Side-chain changes in a nanobody against a glutaredoxin domain-containing protein

The target, a glutaredoxin domain-containing protein from Pentapetalae (possibly a single domain of it): MQVVKESSSMRMVGESRMESIYERVRLLVSGNAVVVFTMSGCCMCHVVKQLLFGLGVGPTIVELDRDVAGKEIHALLFQLAGDGQQQPVPAVFVGGKFLGGIETVMACHINGTLVPLLKQAGALWL

The starting nanobody, numbered sequentially like the target: DVQLVESGGGSVQAGGSLRLSCAASGRISSLNAVAWFRQAPGKEREFVVAIDVFFGFTSYADSVKGRFTISVDNAKDTVYLQMNSLKPEDTAVYYCAARRRFSSSRYYYDYWGLGTQVTVSS

This is the structural model for those sequences.
């Protein structure tokens, strides 16, 4: 039985796995104009989705609580965003770059910079 | 290999500002992350700030948050550290560091500059 070695191997695989998770997220957000990481039952996630749909954008949605790698993606986003993020979802990516959560997205909408960012990323279907 | 050259260090009175530059010999856009570290005499090197170049995330040490700002100029392949409201405890040699691939270790960087001295007088 190799179970005991698996705990040591899991720590080594865990480092490689986080690098693998990083690459998975990078490819996803680079391959899709808008990606939103969400949790089911998140009210602010719903607000962001409805805003984007209302603008004519069909974002790629990843529900972290329903994805097998969701906990690891959540941990990665928390690590990358630093200690100032109380709730890392919704996390909105536009054109491969992190735009922000609900506060940043709403601010960009209100100040008129959101639609240009979405057009630059090729997200608008007009 | 990437070479990093820091500049902009110097002496300033407490409450003052400095802007550090880190010029990279290759394209900044080919790097995963760039960071600033600092080391005061007799102390261990400590993390100051990093930027993830792929996603644009920034992460700051608590001791500098709100006072320091990292930015990237891709056209000049240069990373800047704007340091405002400087305190005597910010006195240190500041090092620029970079890596090509993401690492789960926050402190792992492949390439290091020689450092630039920042001195903050009372």
């Amino acid at each position: 039985m190799q179970v005991v070695k698996e705990s040591s191997s899991m720590r080594m695989v865990g480092e490689s796995r986080m690098e693998s998770i990083y690459e998975r997220v990078r490819l996803l957000v680079s391959g899709n104009a808008v990606v939103v990481f969400t949790m089911s039952g998140c009210c602010m996630c719903h607000v962001v989705k409805q805003l984007l749909f209302g603008l004519g954008v069909g974002p790629t949605i990843v529900e972290l609580d329903r994805d097998v790698a969701g906990k690891e993606i959540h941990a990665l986003l928390f690590q990358l965003a630093g200690d100032g993020q109380q709730q890392p979802v919704p996390a909105v990516f536009v054109g491969g770059k992190f735009l922000g959560g609900i506060e940043t997205v709403m601010a960009c909408h209100i100040n008129g910079t959101l639609v240009p960012l979405l057009k630059q990323a090729g997200a608008l279907w007009l | 290999d990437v070479q990093l050259v820091e500049s902009g260090g110097g002496s300033v009175q407490a409450g003052g500002s400095l802007r550090l530059s880190c010029a990279a010999s290759g394209r900044i856009s080919s790097l995963n992350a760039v960071a600033w570290f600092r080391q005061a005499p007799g102390k261990e090197r400590e993390f100051v700030v990093a930027i993830d170049v792929f996603f644009g995330f920034t992460s700051y040490a608590d001791s500098v948050k709100g006072r320091f700002t990292i930015s990237v100029d891709n056209a000049k392949d240069t990373v800047y550290l704007q340091m405002n409201s400087l305190k005597p405890e910010d006195t240190a040699v500041y090092y620029c560091a970079a890596r090509r691939r993401f690492s789960s270790s926050r402190y792992y960087y492949d390439y290091w500059g020689l450092g630039t001295q920042v001195t903050v007088s009372s």

All structures and binding effects described here were computed rather than measured.

1. The first variant changed binder residues N32→S in CDR1, F54→I and T58→R in CDR2, and F102→N in CDR3. N32 had hydrogen-bonded to target Y22, F54 had packed against Y22 and R26, T58 had grazed L80 and A81, and F102 had rested on E19, Y22 and L76. Applied to the starting design, the first parent sequence, these changes strongly disfavored predicted binding. No reliable pose emerged. Disturbing several partners of Y22 at once may have been responsible.

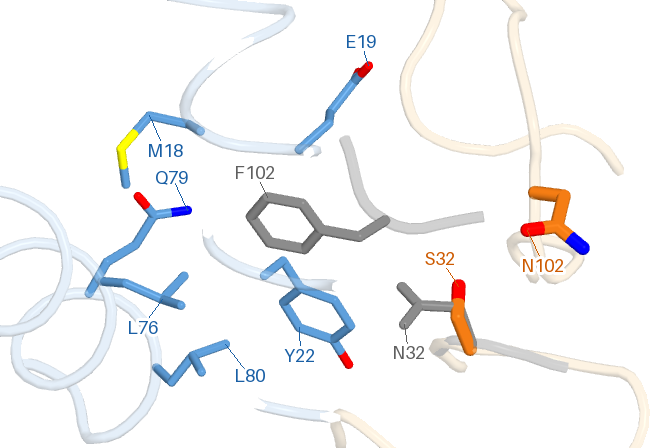
F102→N and N32→S superposed near target E19, Y22 and L76, with old side chains gray, new ones orange and target residues blue. Each close-up shows one of several predicted models, with close polar atoms joined by dashes; some don't hold up in repeat predictions, and the text doesn't count them.

2. F55→W enlarged a CDR2 ring that lay among target Y22, V25, R26, V29, L80 and F93, while its backbone hydrogen-bonded to that of F98. With this change, the binder was predicted to fall far short of the parent sequence. It could not be placed with confidence, which suggested that the indole was too bulky for this largely hydrophobic site.

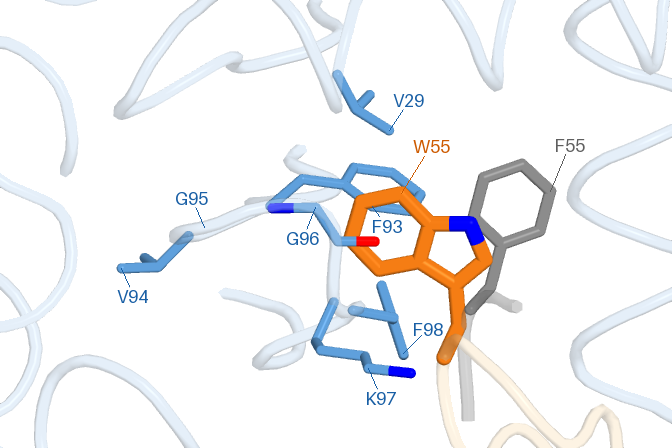
F55→W superposed near target V29, F93 and F98.

3. D52→M replaced a CDR2 aspartate that both packed against target Y22 and hydrogen-bonded to it. Predicted binding deteriorated sharply, and the pose became uncertain. Methionine is longer and a poor hydrogen-bond acceptor, so it probably could not stand in for the carboxylate.

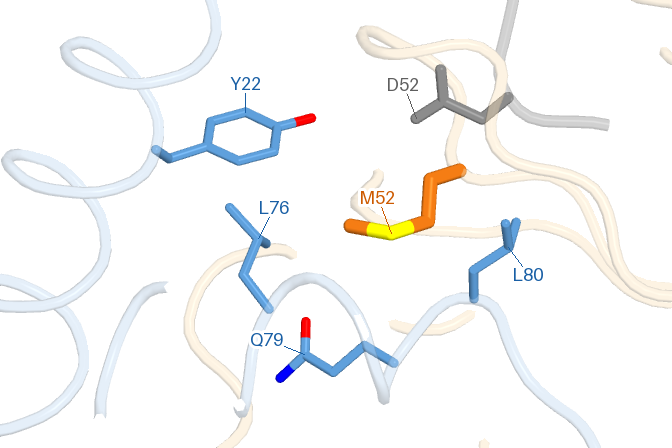
D52→M beside target Y22 and L80.

4. F102→Y added a hydroxyl to the CDR3 ring resting on target E19, Y22 and L76. The tyrosine form was predicted to grip the target more tightly, and it became the parent sequence. In a shifted pose, Y102 kept those contacts, reached M18 and hydrogen-bonded to Q79, while binder R101 gained a salt bridge to E19. Tyrosine apparently suited a site with both a hydrophobic surface and a polar rim.

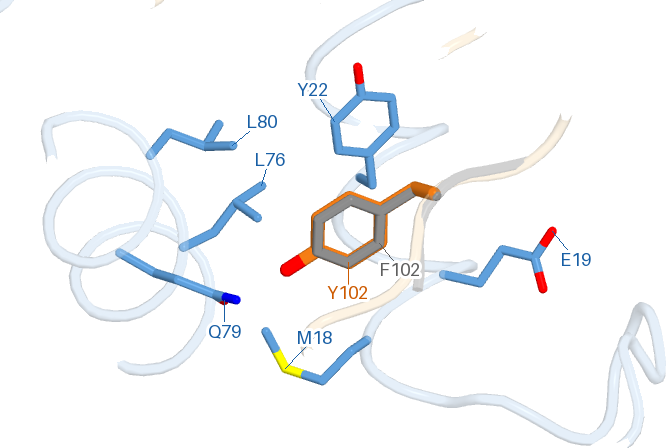
F102→Y superposed near target M18, E19, Y22, L76 and Q79.

5. This variant combined F54→E, F55→L, S103→R and S104→L. Binder F54 had packed on target Y22 and R26, and F55 had occupied the hydrophobic site beside F93. In CDR3, S103 had only brushed Q79, to which the backbone of S104 hydrogen-bonded. The set was predicted to enhance affinity and was carried forward as the new parent sequence. The pose shifted again. E54 added a salt bridge to R26 and a hydrogen bond to Y22, R103 paired with E19, and L104 packed on M18. The smaller L55 still touched Y22, R26 and F93, and the backbone bonds to K97, F98 and Q79 survived. Better charge matching plausibly helped, although no single change could be credited.

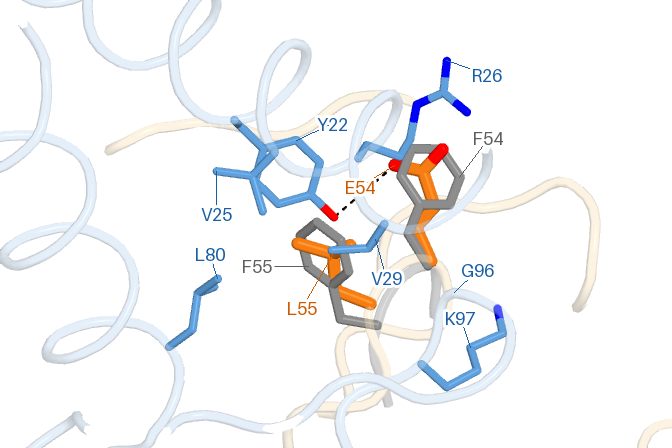
F55→L and F54→E near target Y22, V25, R26 and K97.

6. E54→R, F57→R, S59→G and R103→K were made together. Binder E54 and R103 had formed salt bridges to target R26 and E19, F57 in CDR2 had packed on L80, A81, F93 and F98, and S59 had grazed L80 and G82. Applied to the parent sequence, they heavily disfavored predicted binding, leaving no dependable pose. Placing one arginine opposite R26 and another in a hydrophobic patch were both plausible causes.

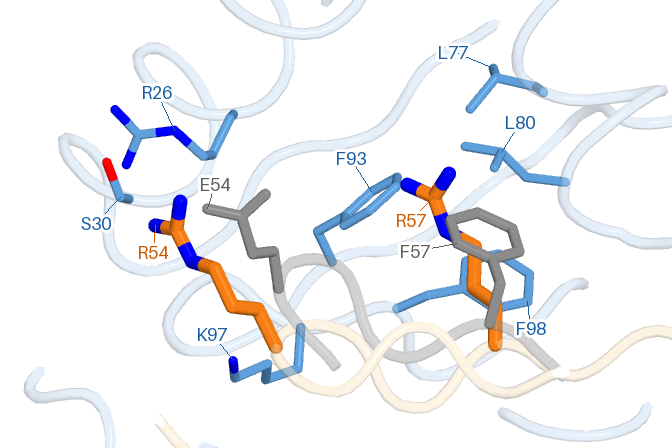
F57→R and E54→R superposed near target R26, L80, F93 and F98.

7. L55→E put a carboxylate where the binder's leucine had touched target Y22, R26 and F93. With it, the binder was expected to underperform the parent sequence by a wide margin. No convincing complex was obtained. Although R26 was nearby, burying a charge beside F93 probably cost more than any pairing could repay.

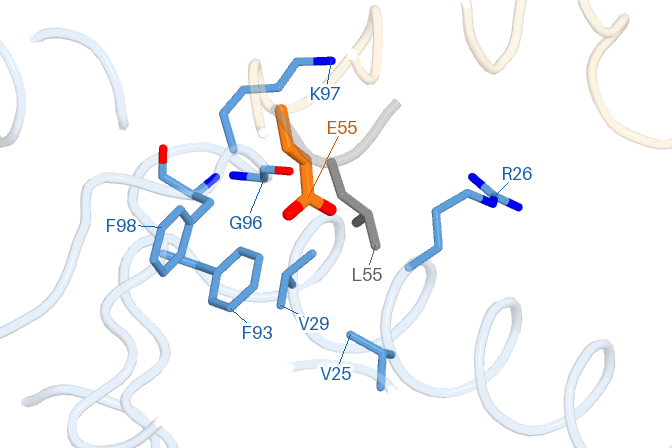
L55→E superposed near target V25, R26, V29 and F93.

8. The next changes were N32→G, G56→Q, F57→N and R103→T. Binder N32 had bonded to target Y22, G56 had lain at the edge of K97 and F98, F57 had covered the patch around L80 and F93, and R103 had paired with E19. Predicted binding dropped steeply, and the pose was unresolved. The variant gave up a hydrogen-bonding amide, a hydrophobic ring and a charge, any of which may have mattered.

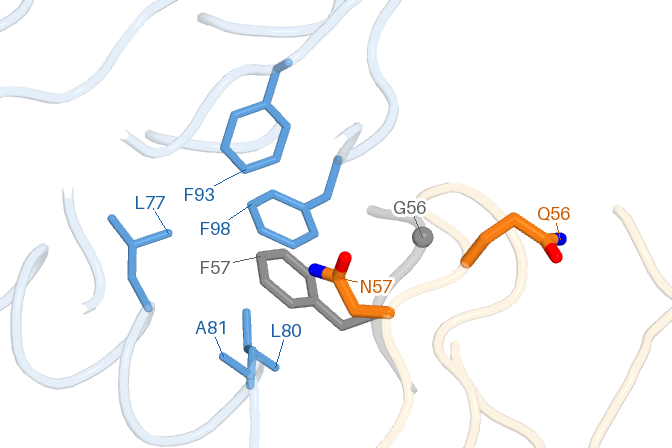
F57→N and G56→Q superposed near target L80, A81, F93 and F98.

9. F57→M exchanged the ring on target L80, A81, F93 and F98 for a flexible hydrophobic chain. The methionine form was predicted to hold the target about as tightly as the parent sequence, which was retained. M57 kept those contacts and also reached L77, suggesting that this patch did not require an aromatic ring.

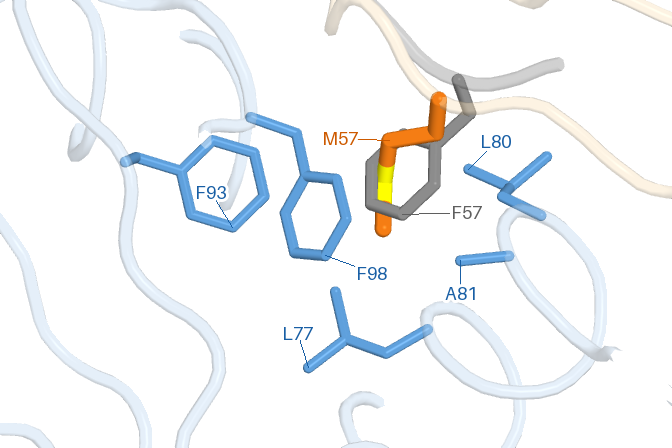
F57→M among target L77, L80, A81, F93 and F98.

10. N32→S and G56→R accompanied Y102→T and L104→I. Binder N32 had bonded to target Y22, G56 had skirted K97 and F98, Y102 had spanned M18, E19, Y22, L76 and Q79, and L104 had lain on M18. The combination was predicted to reduce affinity greatly and gave no trustworthy pose. Threonine was probably too small to replace Y102, and R56 may have been repelled by K97.

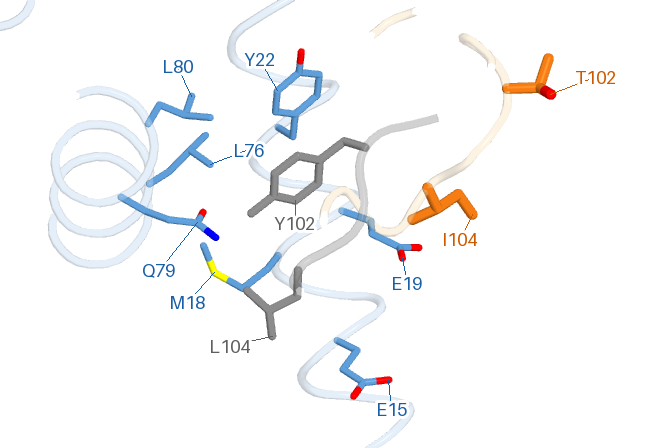
Y102→T and L104→I superposed near target M18, Y22, L76 and Q79.

11. This variant carried E54→V, L55→T, R101→K and R103→Y. Binder E54 and R103 had paired with target R26 and E19, L55 had packed on Y22, R26 and F93, and R101 by now made only slight contact with E19. Together the changes strongly disfavored computed binding, and no pose was credible. Removing both salt-bridging side chains while making position 55 smaller and more polar offered a likely explanation.

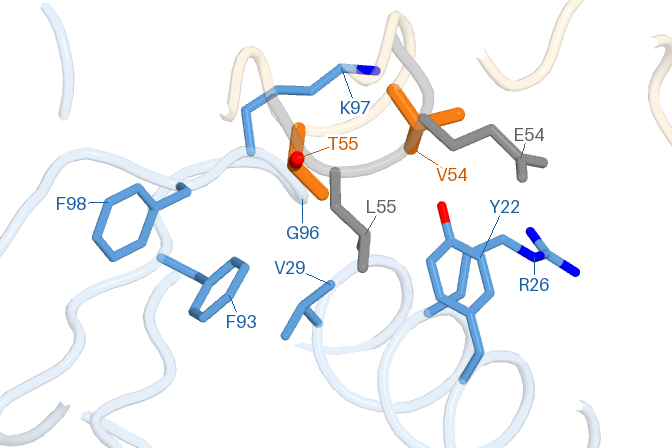
L55→T and E54→V superposed near target Y22, R26 and F93.

12. D52→Y put a large ring in place of the aspartate bonded to target Y22. With this change, the binder was predicted to underperform the parent sequence. Y52 made no lasting contact with the target, so the ring apparently gained nothing to offset the lost hydrogen bond.

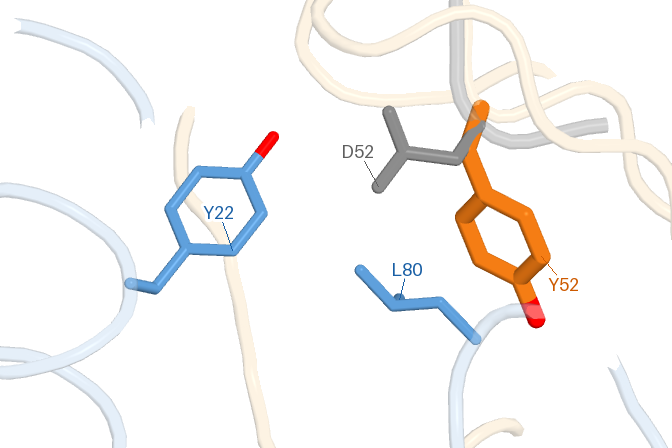
D52→Y beside target Y22 and L80.

13. R101→Q, Y102→F, R103→Y and L104→I rewrote a stretch of CDR3. Binder R101 had brushed target E19, R103 had paired with it, Y102 and L104 had both packed on M18, and each had bonded to Q79. Predicted binding deteriorated markedly. Q101 had no steady contact, F102 lost L76 and the bond to Q79, Y103 packed on Q79 instead of pairing with E19, and I104 merely grazed L80. Binder N32 and E54 also lost their hydrogen bonds to Y22, suggesting that CDR3 helped to seat the other loops.

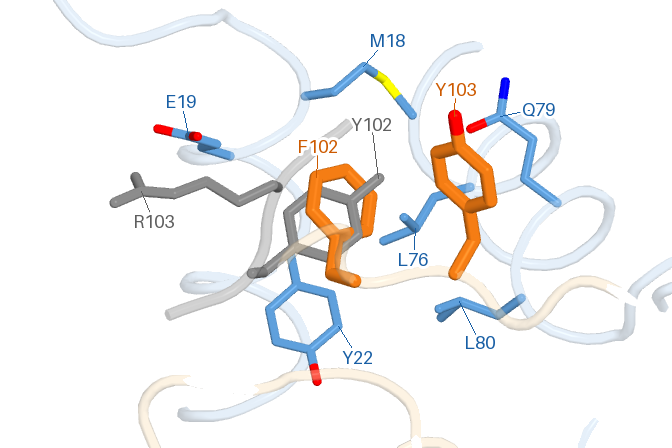
Y102→F and R103→Y near target M18, E19, Y22 and Q79.

14. L104→R replaced the leucine that packed on target M18 and bonded through its backbone to Q79. The arginine form was predicted to grip far less tightly and had no well-defined pose. A long, charged side chain probably suited the surface of M18 poorly, despite the acidic E15 nearby.

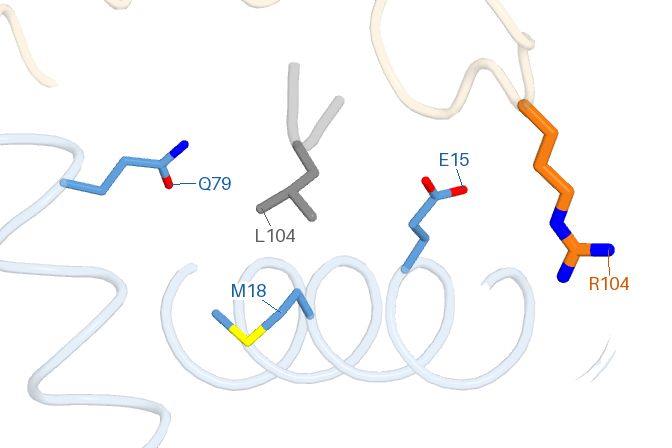
L104→R superposed near target E15, M18 and Q79.

15. E54→I, T58→M, Y102→F and L104→H were combined. Binder E54 had bonded to target Y22 and R26, T58 had grazed L80 and A81, Y102 had bonded to Q79, and L104 had covered M18. The set was predicted to reduce affinity. I54 kept its packing on R26 and backbone bond to K97 but lost the side-chain bonds, and M58 made no steady contact. F102 kept its packing without the bond to Q79, while H104 gained a bond to Q79 but left M18. The losses apparently outweighed that gain.

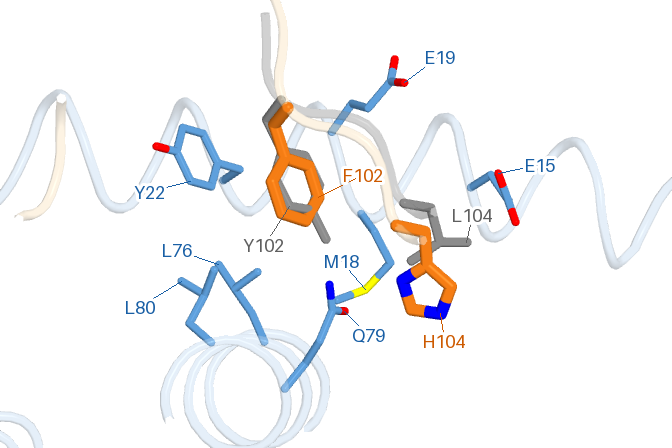
Y102→F and L104→H near target M18, Y22, L76 and Q79.

16. D52→T substituted a small, neutral polar residue for the aspartate bonded to target Y22. Applied to the parent sequence, it strongly disfavored predicted binding, and the binder could not be positioned reliably. Taken with methionine and tyrosine, this suggested that the site needed the charge or geometry of the carboxylate, and that polarity alone was insufficient.

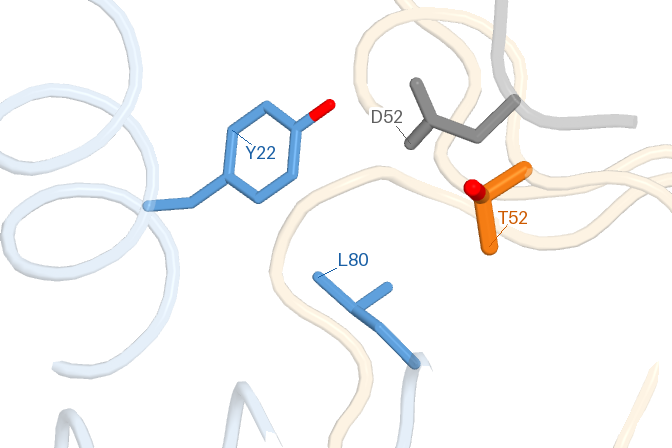
D52→T beside target Y22 and L80.

17. L55→Y, F57→I, S59→T and R103→Y were introduced together. Binder L55 and F57 had both packed on target F93, S59 had brushed L80 and G82, and R103 had paired with E19. With these changes, the binder was expected to trail the parent sequence badly. No pose was dependable. Tyrosine may have crowded position 55, as tryptophan seemed to, though removal of R103 could equally have contributed.

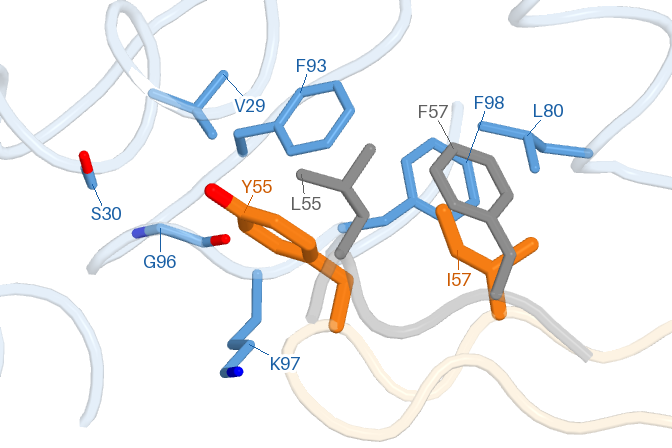
L55→Y and F57→I superposed near target V29, L80, F93 and F98.

18. F57→W enlarged the ring lying on target L80, A81, F93 and F98. Predicted binding held about steady, and the parent sequence was kept. W57 additionally reached L77 and hydrogen-bonded to the backbone of L80. Elsewhere, binder D52 touched L80, K65 bonded to the backbone of D83, and L104 reached E15. The patch evidently had room, but the contacts did not explain why these additions brought no clear gain.

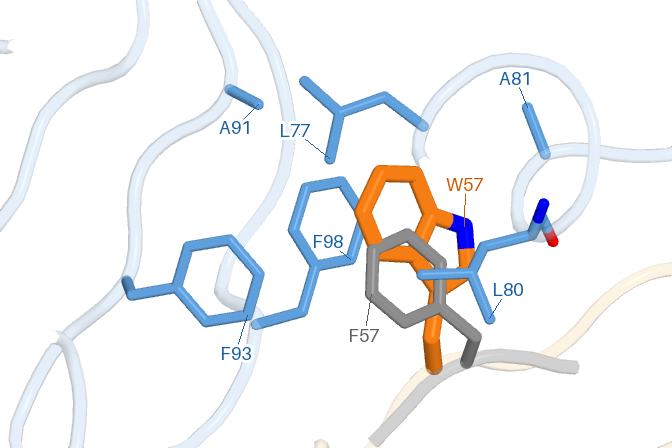
F57→W among target L77, L80, A81, F93 and F98.

The best design was variant 5, carrying F54→E, F55→L, F102→Y, S103→R and S104→L. It had a confidently modelled interface and was predicted to bind far better than the starting nanobody.

Its sequence was: DVQLVESGGGSVQAGGSLRLSCAASGRISSLNAVAWFRQAPGKEREFVVAIDVELGFTSYADSVKGRFTISVDNAKDTVYLQMNSLKPEDTAVYYCAARRRYRLSRYYYDYWGLGTQVTVSS

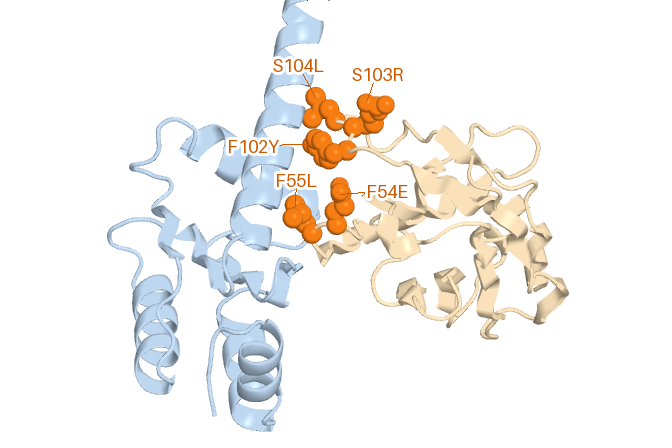
The whole final complex, with the target pale blue, the binder pale orange and side chains that differ from the start shown as orange spheres.

The predictions favored a binder that surrounded target Y22 with hydrogen-bonding partners: N32, E54 and especially D52, where every replacement tried was unfavorable. They also favored complementary charges along the same helix, with binder E54 facing R26 and R103 facing E19, although these were never tested singly.

In CDR2, the backbone bonded to target K97 and F98, while two side chains covered hydrophobic surface around F93. Position 55 accommodated leucine or phenylalanine, and position 57 accepted phenylalanine, methionine or tryptophan about equally. In CDR3, the models favored tyrosine at 102, whose ring packed and whose hydroxyl could bond to Q79, and the best design placed leucine at 104 against M18.

The predictions argued against tryptophan or glutamate at binder position 55 and arginine at 104. Less certainly, because the changes came in groups, they also disfavored polar or charged residues at 57, small residues at 102, and giving up either salt bridge.